The binder covered a surface of an M15 family peptidase from Actinomycetota that was made mostly of loops. One loop, rich in small residues, offered backbone groups and a threonine side chain. Nearby, a helix presented a phenylalanine among acidic residues, and another loop supplied a tyrosine and a histidine.

Target sequence: MRAATSLRLTAVAASAAAACALAPAAMAGYTSGIAQITTAERKAMTPSAWRKGCPVGLDDLRAVRVTHRTFGGGEATGTLVVHEDVAPAVARIFRSLHRDGVPVRKIEPIEKYKGSDFDSIEADNTSAFNCRKATGSGRWSNHAYGTAIDINPIENPWVEPGGVVYHTASRPFVKRTPRPGMAVEGGVLVRAFDREGWKWGGRWSGTKDYQHFSADGG

The starting design, a 69-residue minibinder: MKKLTRKAREINWYKNQLVKILKFAGFSAIEVKEASKFTLEELKRGYNLWTKDGMTAEEAKEKVKEDNQ

Modelled complex:
């Protein structure tokens, strides 16, 4: 058991669980909600997003439903599956993104893409929970703990040294000149995560993962 | 620059993931090159065996080879 990390997340979740009982924030034209994973969601997540042997159980996860602005000037709702300990922080982050006019293409659970990060990225899907290992370390990804979010992955690509990207649509975003939906240093998107103490993959040395935000930096 | 097809982008993405997995696991450059010649279906299966099913990189590579024989 990763007791130190779990204790910190449990303490945050206790505060966040109290906030999670509140109704959606309808007065500002924004709605959000935090819910347990339903029986239907359990079934849909298994085995592509979650399976027996994952580092967290489905009872430790929450469906965070949020309103987000779209690139076309409208609004939509989406669902992020995250650990209970961070669910209120995630709701606050996405409320800030909506308030500040940050467009998000879509927000769908990874099982809509049969657990495939490649397909999710190709669709420009903002995603969170996916029970998988990180390819460079052999450890569970923070996505497998429910403590990481990849936001607008086409606009915020994984970039190898020399400017290499793996999704053709991301090529115009290798240069980080600010455009809608981009995570840039000092920008409103990154500040929304910074206020909650989340760490940004755009600050990594060498390879940059501009879409990636995580509660502990991994 | 010519736009790649979706299948070609998917192959490139999975090859990149495989290279990272095999380098992490200590495979030689020759072994990495041989594994990168797998079909898209083989690449995806090996990736999922390692990342989701808990196999070591050696076990996943061997399983993919066995499934294709």
């Amino acid at each position: 058991m990763r007791a130190a990390t779990s204790l910190r997340l449990t303490a945050v979740a206790a505060s966040a669980a109290a906030a999670c009982a509140l109704a959606p924030a309808a007065m500002a034209g924004y709605t959000s909600g935090i819910a347990q994973i339903t029986t239907a969601e359990r079934k849909a997540m298994t085995p592509s997003a979650w399976r027996k042997g994952c580092p967290v159980g489905l009872d430790d996860l929450r469906a965070v439903r949020v309103t987000h602005r779209t690139f076309g000037g409208g609004e939509a709702t989406g669902t992020l599956v995250v650990h209970e300990d961070v669910a209120p922080a995630v709701a606050r982050i996405f409320r800030s993104l909506h308030r500040d006019g940050v467009p998000v293409r879509k927000i769908e659970p990874i099982e809509k893409y049969k657990g495939s990060d490649f397909d999710s990225i190709e669709a420009d899907n903002t995603s969170a929970f996916n029970c998988r290992k990180a390819t460079g370390s052999g450890r569970w990804s923070n996505h497998a703990y429910g403590t990481a979010i990849d936001i607008n992955p086409i606009e915020n690509p994984w970039v190898e040294p020399g400017g290499v990207v793996y999704h053709t649509a991301s090529r115009p975003f290798v240069k980080r000149t600010p455009r809608p939906g981009m995570a840039v240093e000092g920008g409103v998107l990154v500040r929304a995560f910074d206020r909650e103490g989340w760490k940004w993959g755009g600050r990594w040395s060498g390879t940059k993962d501009y879409q990636h935000f995580s509660a502990d930096g991994g | 620059m010519k736009k790649l097809t979706r299948k070609a982008r998917e192959i490139n993405w999975y090859k990149n993931q495989l290279v990272k997995i095999l380098k992490f696991a200590g495979f030689s450059a020759i072994e990495v090159k041989e594994a990168s010649k797998f079909t898209l279906e083989e690449l995806k299966r090996g990736y999922n065996l390692w990342t989701k099913d808990g196999m070591t990189a050696e076990e996943a590579k061997e399983k993919v080879k066995e499934d294709n024989q």

The binder met this surface mainly through its first and third helices. All structures, and the effect of every substitution, were inferred from computed predictions rather than measured. Each candidate was made from, and compared with, the best sequence so far, called the working design.

## Candidate 1: p.Phe24Met

Phe24, in the binder's first helix, lay against the target loop at Gly136, Ser137 and Gly138. With p.Phe24Met, predicted binding was improved, and this became the working design. Methionine kept the contacts with Ser137 and Gly138, while the backbone of binder Lys2 gained a hydrogen bond to target Arg171. A flexible chain may have followed this loop more easily than a rigid ring.

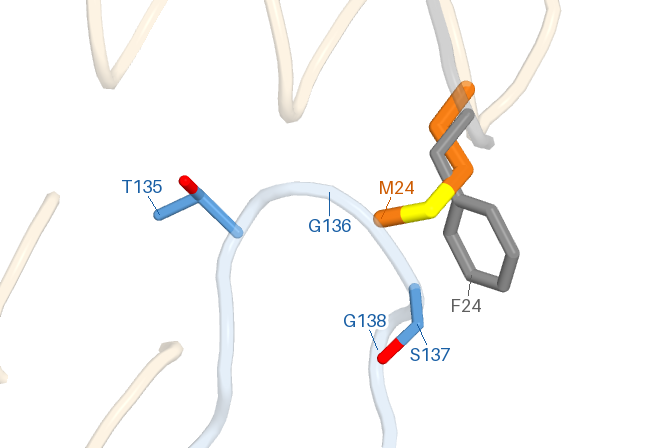
The p.Phe24Met site, with the old side chain in gray, the new one in orange, and target Thr135, Gly136, Ser137 and Gly138 in blue. The close-ups each come from a single predicted structure, whose polar contacts are dashed; a bond that most other predictions lack is treated as absent in the text.

## Candidate 2: p.Lys52Thr

From the third helix, binder Lys52 hydrogen-bonded to the backbone of target Ser48 and Gly115 and rested against Arg132. Substituting threonine brought a large predicted loss. Thr52 touched target Arg51 and Arg132 and made a backbone hydrogen bond to Arg51, but it was probably too short to reach the backbone groups that lysine had engaged.

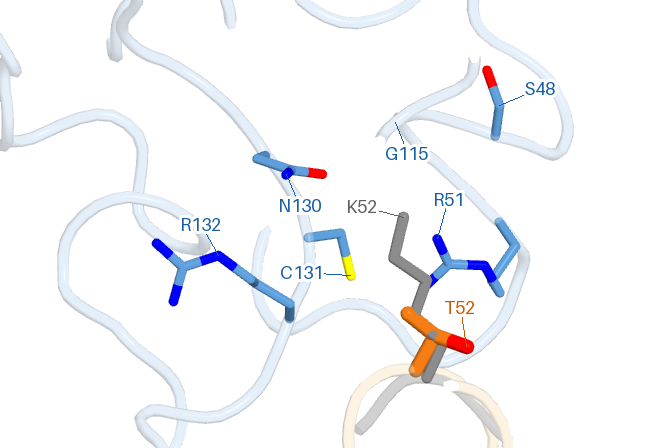
The p.Lys52Thr site among target Ser48, Arg51, Gly115, Asn130 and Arg132.

## Candidate 3: p.Asn16Ala

Binder Asn16, in the first helix, formed hydrogen bonds with target Glu160 and Tyr166 and also leaned on that tyrosine. Predicted affinity rose with alanine, and p.Asn16Ala joined p.Phe24Met in the working design. Ala16 retained only the packing against Tyr166. Polar groups must shed water to pair at an interface, and the asparagine's bonds may not have repaid that cost.

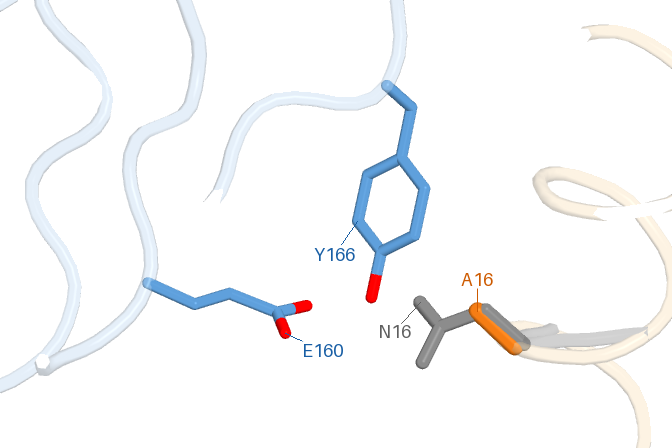
The p.Asn16Ala substitution beside target Glu160 and Tyr166.

## Candidate 4: p.Trp13Met

Trp13, midway along the binder's first helix, contacted target Asp117, Phe118 and Tyr166. The methionine variant was expected to be a much weaker binder. It could not be placed reliably on the target, so its contacts were unknown. The broad indole ring had presumably bridged the target's aromatic residues in a way that a slender chain could not.

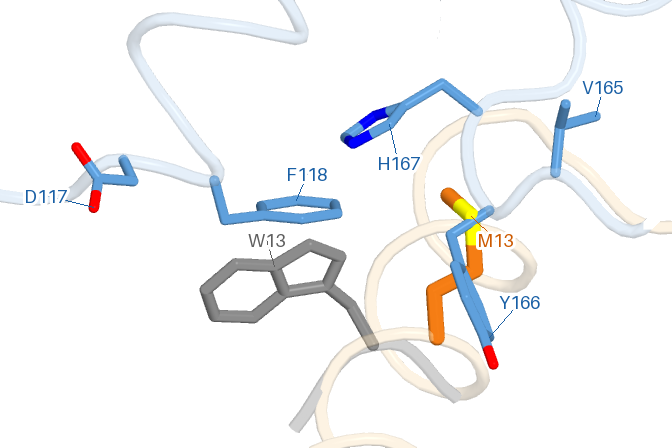
The p.Trp13Met variant laid onto the earlier design's pose, near target Asp117, Phe118, Tyr166 and His167.

## Candidate 5: p.Ile21Gln

Binder Ile21, also in the first helix, sat against target Thr135. Predicted binding was greatly reduced by glutamine. The new amide hydrogen-bonded to the backbone of target Gly136, but the Thr135 contact disappeared, and binder Tyr47 and Trp50 lost packing along the same loop. The polar bond was apparently a poor exchange for a close nonpolar fit.

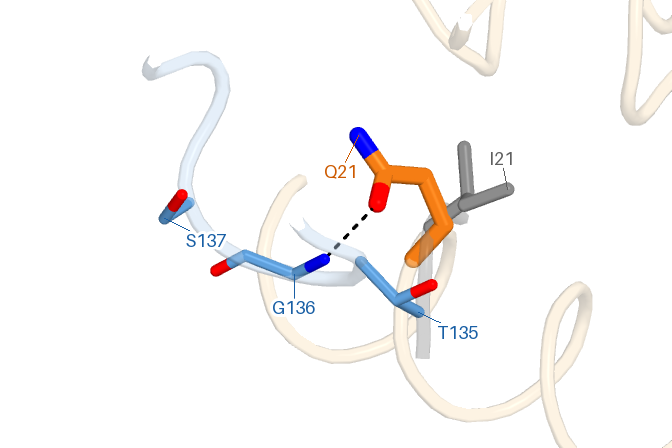
The p.Ile21Gln site with target Thr135, Gly136 and Ser137.

## Candidate 6: p.Thr51Glu

Thr51, in the binder's third helix, was joined to target Lys133 by a hydrogen bond between their backbones. With glutamate, predicted affinity fell sharply. That bond survived, but binder Gln17, Ile21 and Tyr47 no longer packed against target Thr135. A longer, charged side chain may have disturbed the seating of the loop, despite the basic target residues nearby.

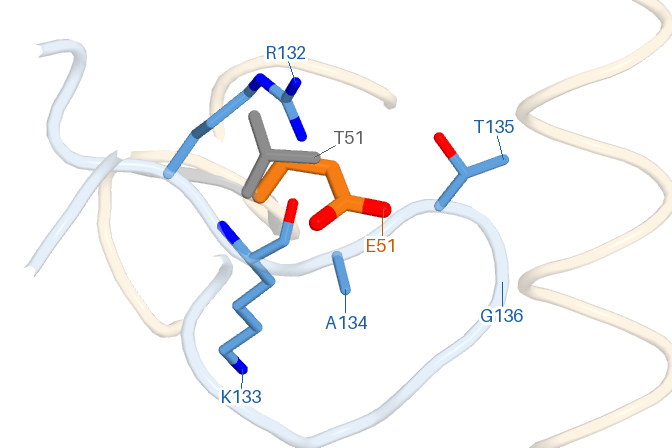
The p.Thr51Glu substitution along the target loop from Arg132 to Gly136.

## Candidate 7: p.Arg6Met

Near the start of the first helix, binder Arg6 formed a salt bridge with target Asp119. A large predicted loss followed its replacement by methionine. Met6 settled against target Phe118 and Glu122, and binder Trp13 added a contact with target His167. This packing seemingly could not replace a positive charge facing an acidic patch.

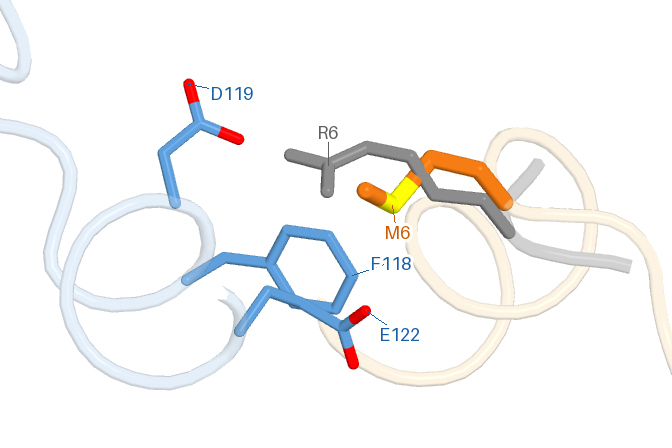
The p.Arg6Met site facing target Phe118, Asp119 and Glu122.

## Candidate 8: p.Arg6Asn

The same binder arginine, paired with target Asp119, was next changed to asparagine. Predicted binding was severely reduced. Asn6 only grazed target Phe118 and Glu122, and binder Arg9 lost contact with target His167. Polarity alone appeared insufficient without the arginine's reach and charge.

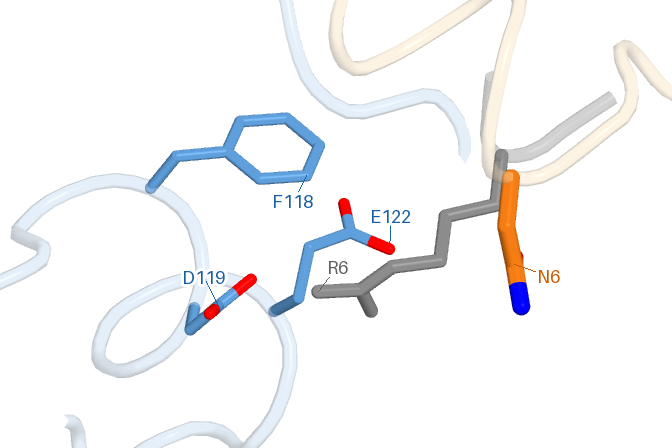
The p.Arg6Asn substitution with target Phe118, Asp119 and Glu122.

## Candidate 9: p.Gln17Tyr

Gln17, in the binder's first helix, both hydrogen-bonded to target Thr135 and packed against it. Tyrosine at this position was expected to give a far weaker binder. Tyr17 made the same kinds of contact, yet binder Ile21 and Tyr47 parted from Thr135, and binder Trp50 exchanged target Ala134 for Ser137. Accommodating the ring probably altered how its neighbors met the loop.

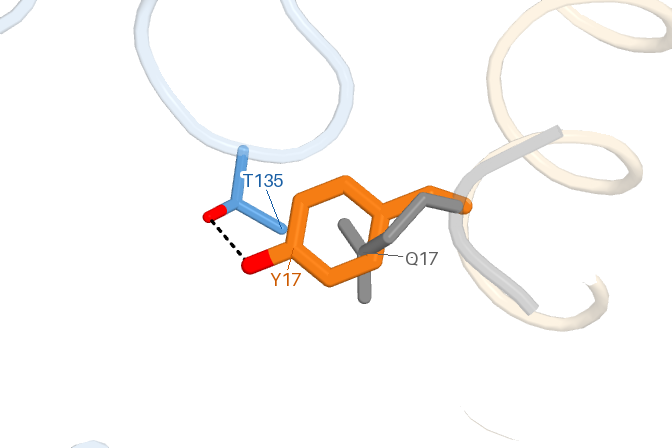
The p.Gln17Tyr site next to target Thr135.

## Candidate 10: p.Leu4Pro

Leu4, in the binder's N-terminal loop, only brushed target Thr168 and Arg171. Proline left predicted binding essentially unchanged, and the working design kept leucine. Pro4 made equally faint contact, suggesting that this peripheral position contributed little and could tolerate a constrained backbone.

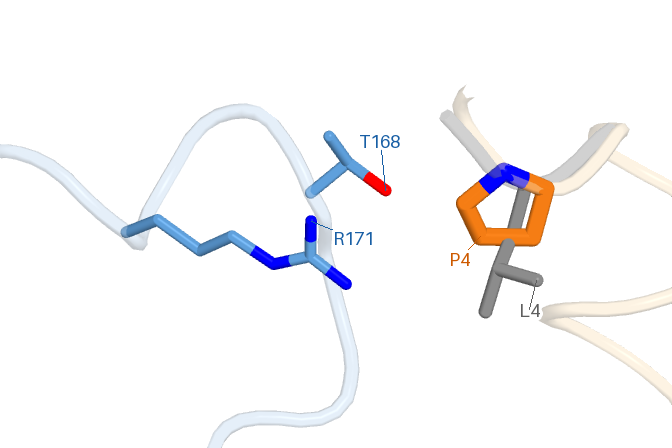
The p.Leu4Pro substitution near target Thr168 and Arg171.

## Candidate 11: p.Arg6Leu

Leucine took the place of binder Arg6, the salt-bridge partner of target Asp119. Predicted affinity fell, though less steeply than with methionine or asparagine. Leu6 lay against target Phe118 and Glu122, perhaps recovering part of what the lost charge had provided. Methionine had touched the same residues, so the contacts did not explain the milder loss.

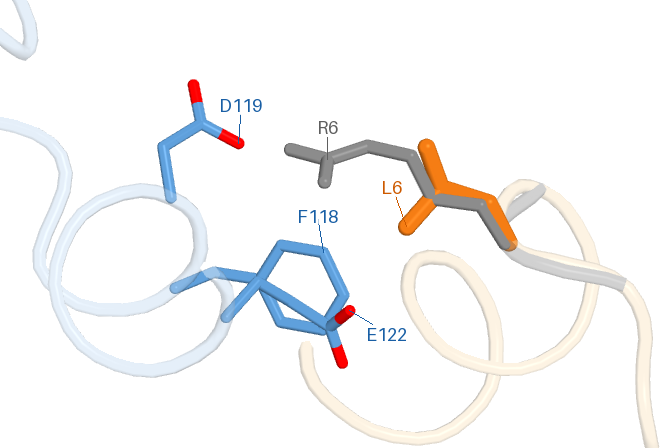
The p.Arg6Leu site opposite target Phe118, Asp119 and Glu122.

## Candidate 12: p.Lys20Tyr

Binder Lys20 reached from the first helix to form a salt bridge with target Glu160. The change to tyrosine produced a large predicted loss. The ring lay on target Thr135 and Gly136, while binder Gln17 lost its hold on Thr135 and binder Met24 left target Ser137. The substitution likely both removed a useful charge pair and crowded the loop.

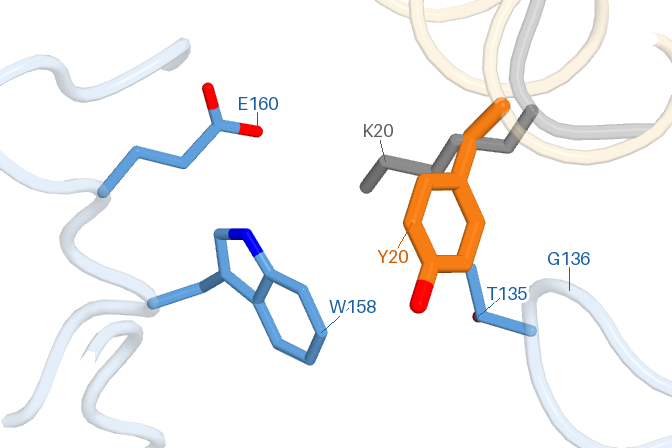
The p.Lys20Tyr substitution among target Thr135, Gly136, Trp158 and Glu160.

## Candidate 13: p.Tyr14Val

Tyr14, in the binder's first helix, made only glancing contact with target Ser116 and Phe118. With valine, predicted binding was greatly reduced, and no dependable bound arrangement emerged. Such faint contacts did not account for the result. Tyrosine may have supported the binder's own fold, or the beta-branched valine may have suited the helix poorly.

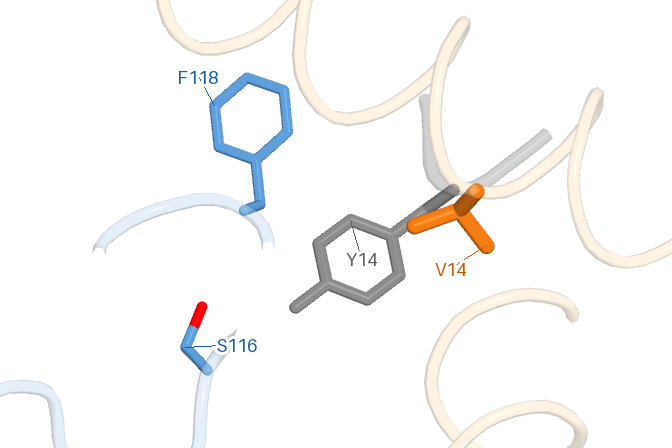
The p.Tyr14Val site with target Ser116 and Phe118.

## Candidate 14: p.Arg6Ser

This candidate put serine at binder position 6, where arginine formed its ion pair with target Asp119. Predicted affinity dropped steeply. Ser6 scarcely reached target Phe118 and Glu122. Every uncharged replacement, polar or nonpolar, had lost the salt bridge, which made its absence the likeliest shared cause.

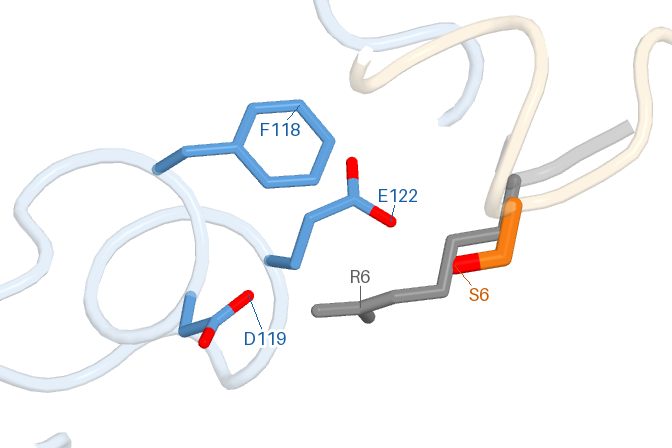
The p.Arg6Ser substitution beside target Phe118, Asp119 and Glu122.

## Candidate 15: p.Gln17Leu

Binder Gln17, with its hydrogen bond and packing at target Thr135, was exchanged for leucine. The result was expected to be a weaker binder. Leu17 kept the packing but could not form the bond, and new hydrogen bonds from binder Trp50 and Thr51 to target Lys133 did not make up the difference. Together with the larger loss for tyrosine, this suggested a need for a side chain both polar and slim.

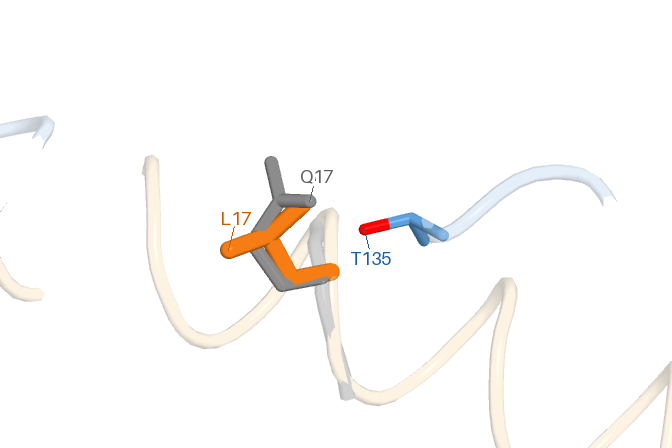
The p.Gln17Leu site against target Thr135.

## Candidate 16: p.Arg9Lys

Arg9, in the binder's first helix, formed a salt bridge with target Glu122 and lay against Phe118, His167 and Thr168. Lysine caused a large predicted loss. It preserved the salt bridge and most of the packing but missed His167, and binder Gln17 lost its packing on target Thr135. Arginine's flat guanidinium group probably contributed shape as well as charge.

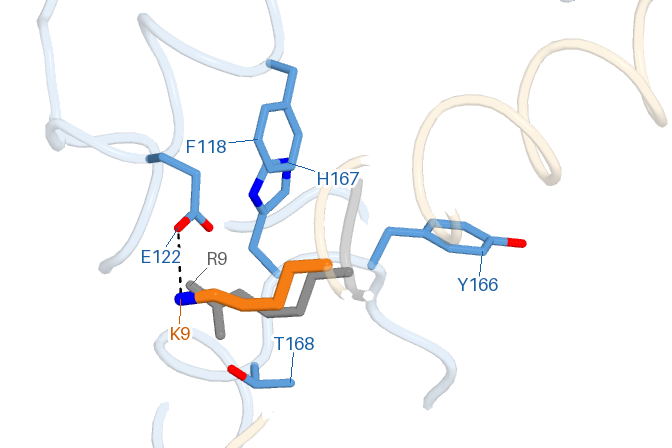
The p.Arg9Lys substitution among target Phe118, Glu122, His167 and Thr168.

## Candidate 17: p.Lys2Tyr

In the working design, Lys2 of the binder's N-terminal loop lay at the edge of contact with target Arg171. Predicted affinity held about level with tyrosine, and the substitution was not retained. Tyr2 found no consistent partner on the target, which fitted a minor role for this side chain.

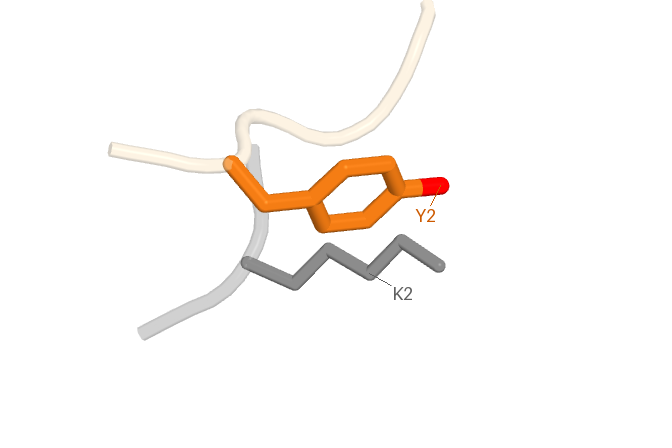
The p.Lys2Tyr site, with the old binder laid onto the new pose and no target residue close enough to be drawn.

## Candidate 18: p.Thr51Ser

Serine replaced binder Thr51, whose backbone hydrogen-bonded to that of target Lys133. This gave a predicted gain and was carried into the working design. The backbone bond remained, while packing was lost between binder Tyr47 and target Thr135 and between binder Lys52 and target Arg132. The contacts thus offered no clear explanation, although a preference for a small side chain would fit both this result and that for glutamate.

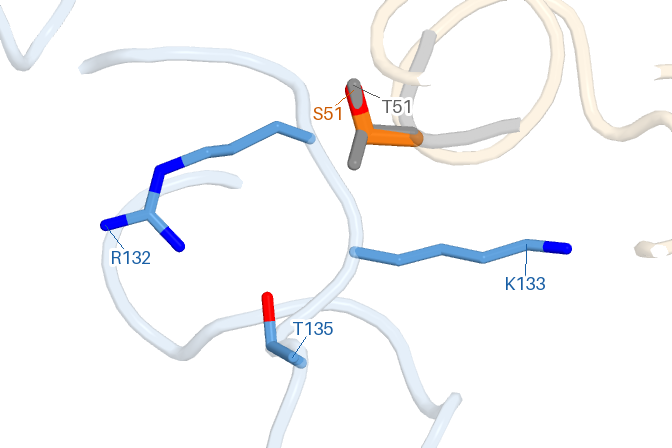
The p.Thr51Ser substitution beside target Arg132, Lys133 and Thr135.

## The resulting design and its interface

The best design overall combined p.Asn16Ala, p.Phe24Met and p.Thr51Ser. Its predicted binding was greatly improved over the start, and its interface was modelled with confidence.

Final sequence: MKKLTRKAREINWYKAQLVKILKMAGFSAIEVKEASKFTLEELKRGYNLWSKDGMTAEEAKEKVKEDNQ

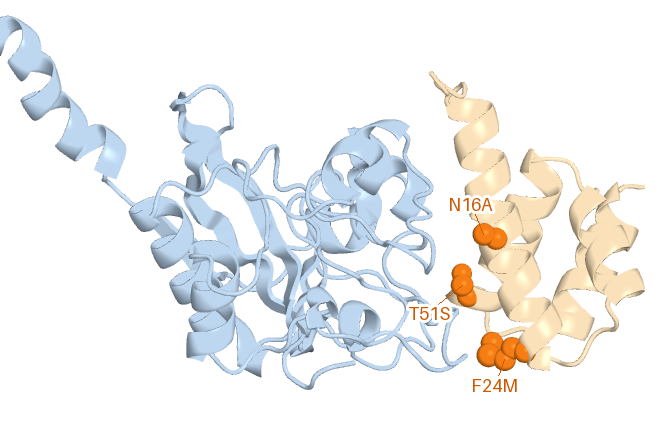
The whole final complex, with the target in pale blue, the binder in pale orange, and the side chains that differ from the start as orange spheres.

Around the target's acidic helix, the predictions favored long cationic side chains beside a broad aromatic ring. Binder Arg6 and Arg9 engaged target Asp119 and Glu122, and binder Trp13 spanned target Phe118 and Tyr166. Uncharged residues at position 6, and even lysine at position 9, were disfavored. Binder Tyr14 was worth keeping despite its slight contact, whereas the substitutions at positions 2 and 4 mattered little.

Along the target loop from Lys133 to Gly138, the predictions favored a close fit without added bulk: on the binder, a slim hydrogen-bonding glutamine at 17, a flexible methionine at 24 and a small serine at 51. Isoleucine was preferred to glutamine at 21, although its loop contact was not evident in the final complex. Binder Trp50 covered much of this loop but was never varied. Elsewhere, alanine at 16 sufficed against target Tyr166, and lysines were favored at 20, for target Glu160, and at 52, for the backbone of target Ser48 and Gly115.

The changes to avoid, by these predictions, were those that gave up the reach or charge of the basic residues at binder positions 6, 9, 20 and 52, shrank the aromatics at 13 and 14, or put tyrosine at 17 or glutamate at 51, beside the target loop.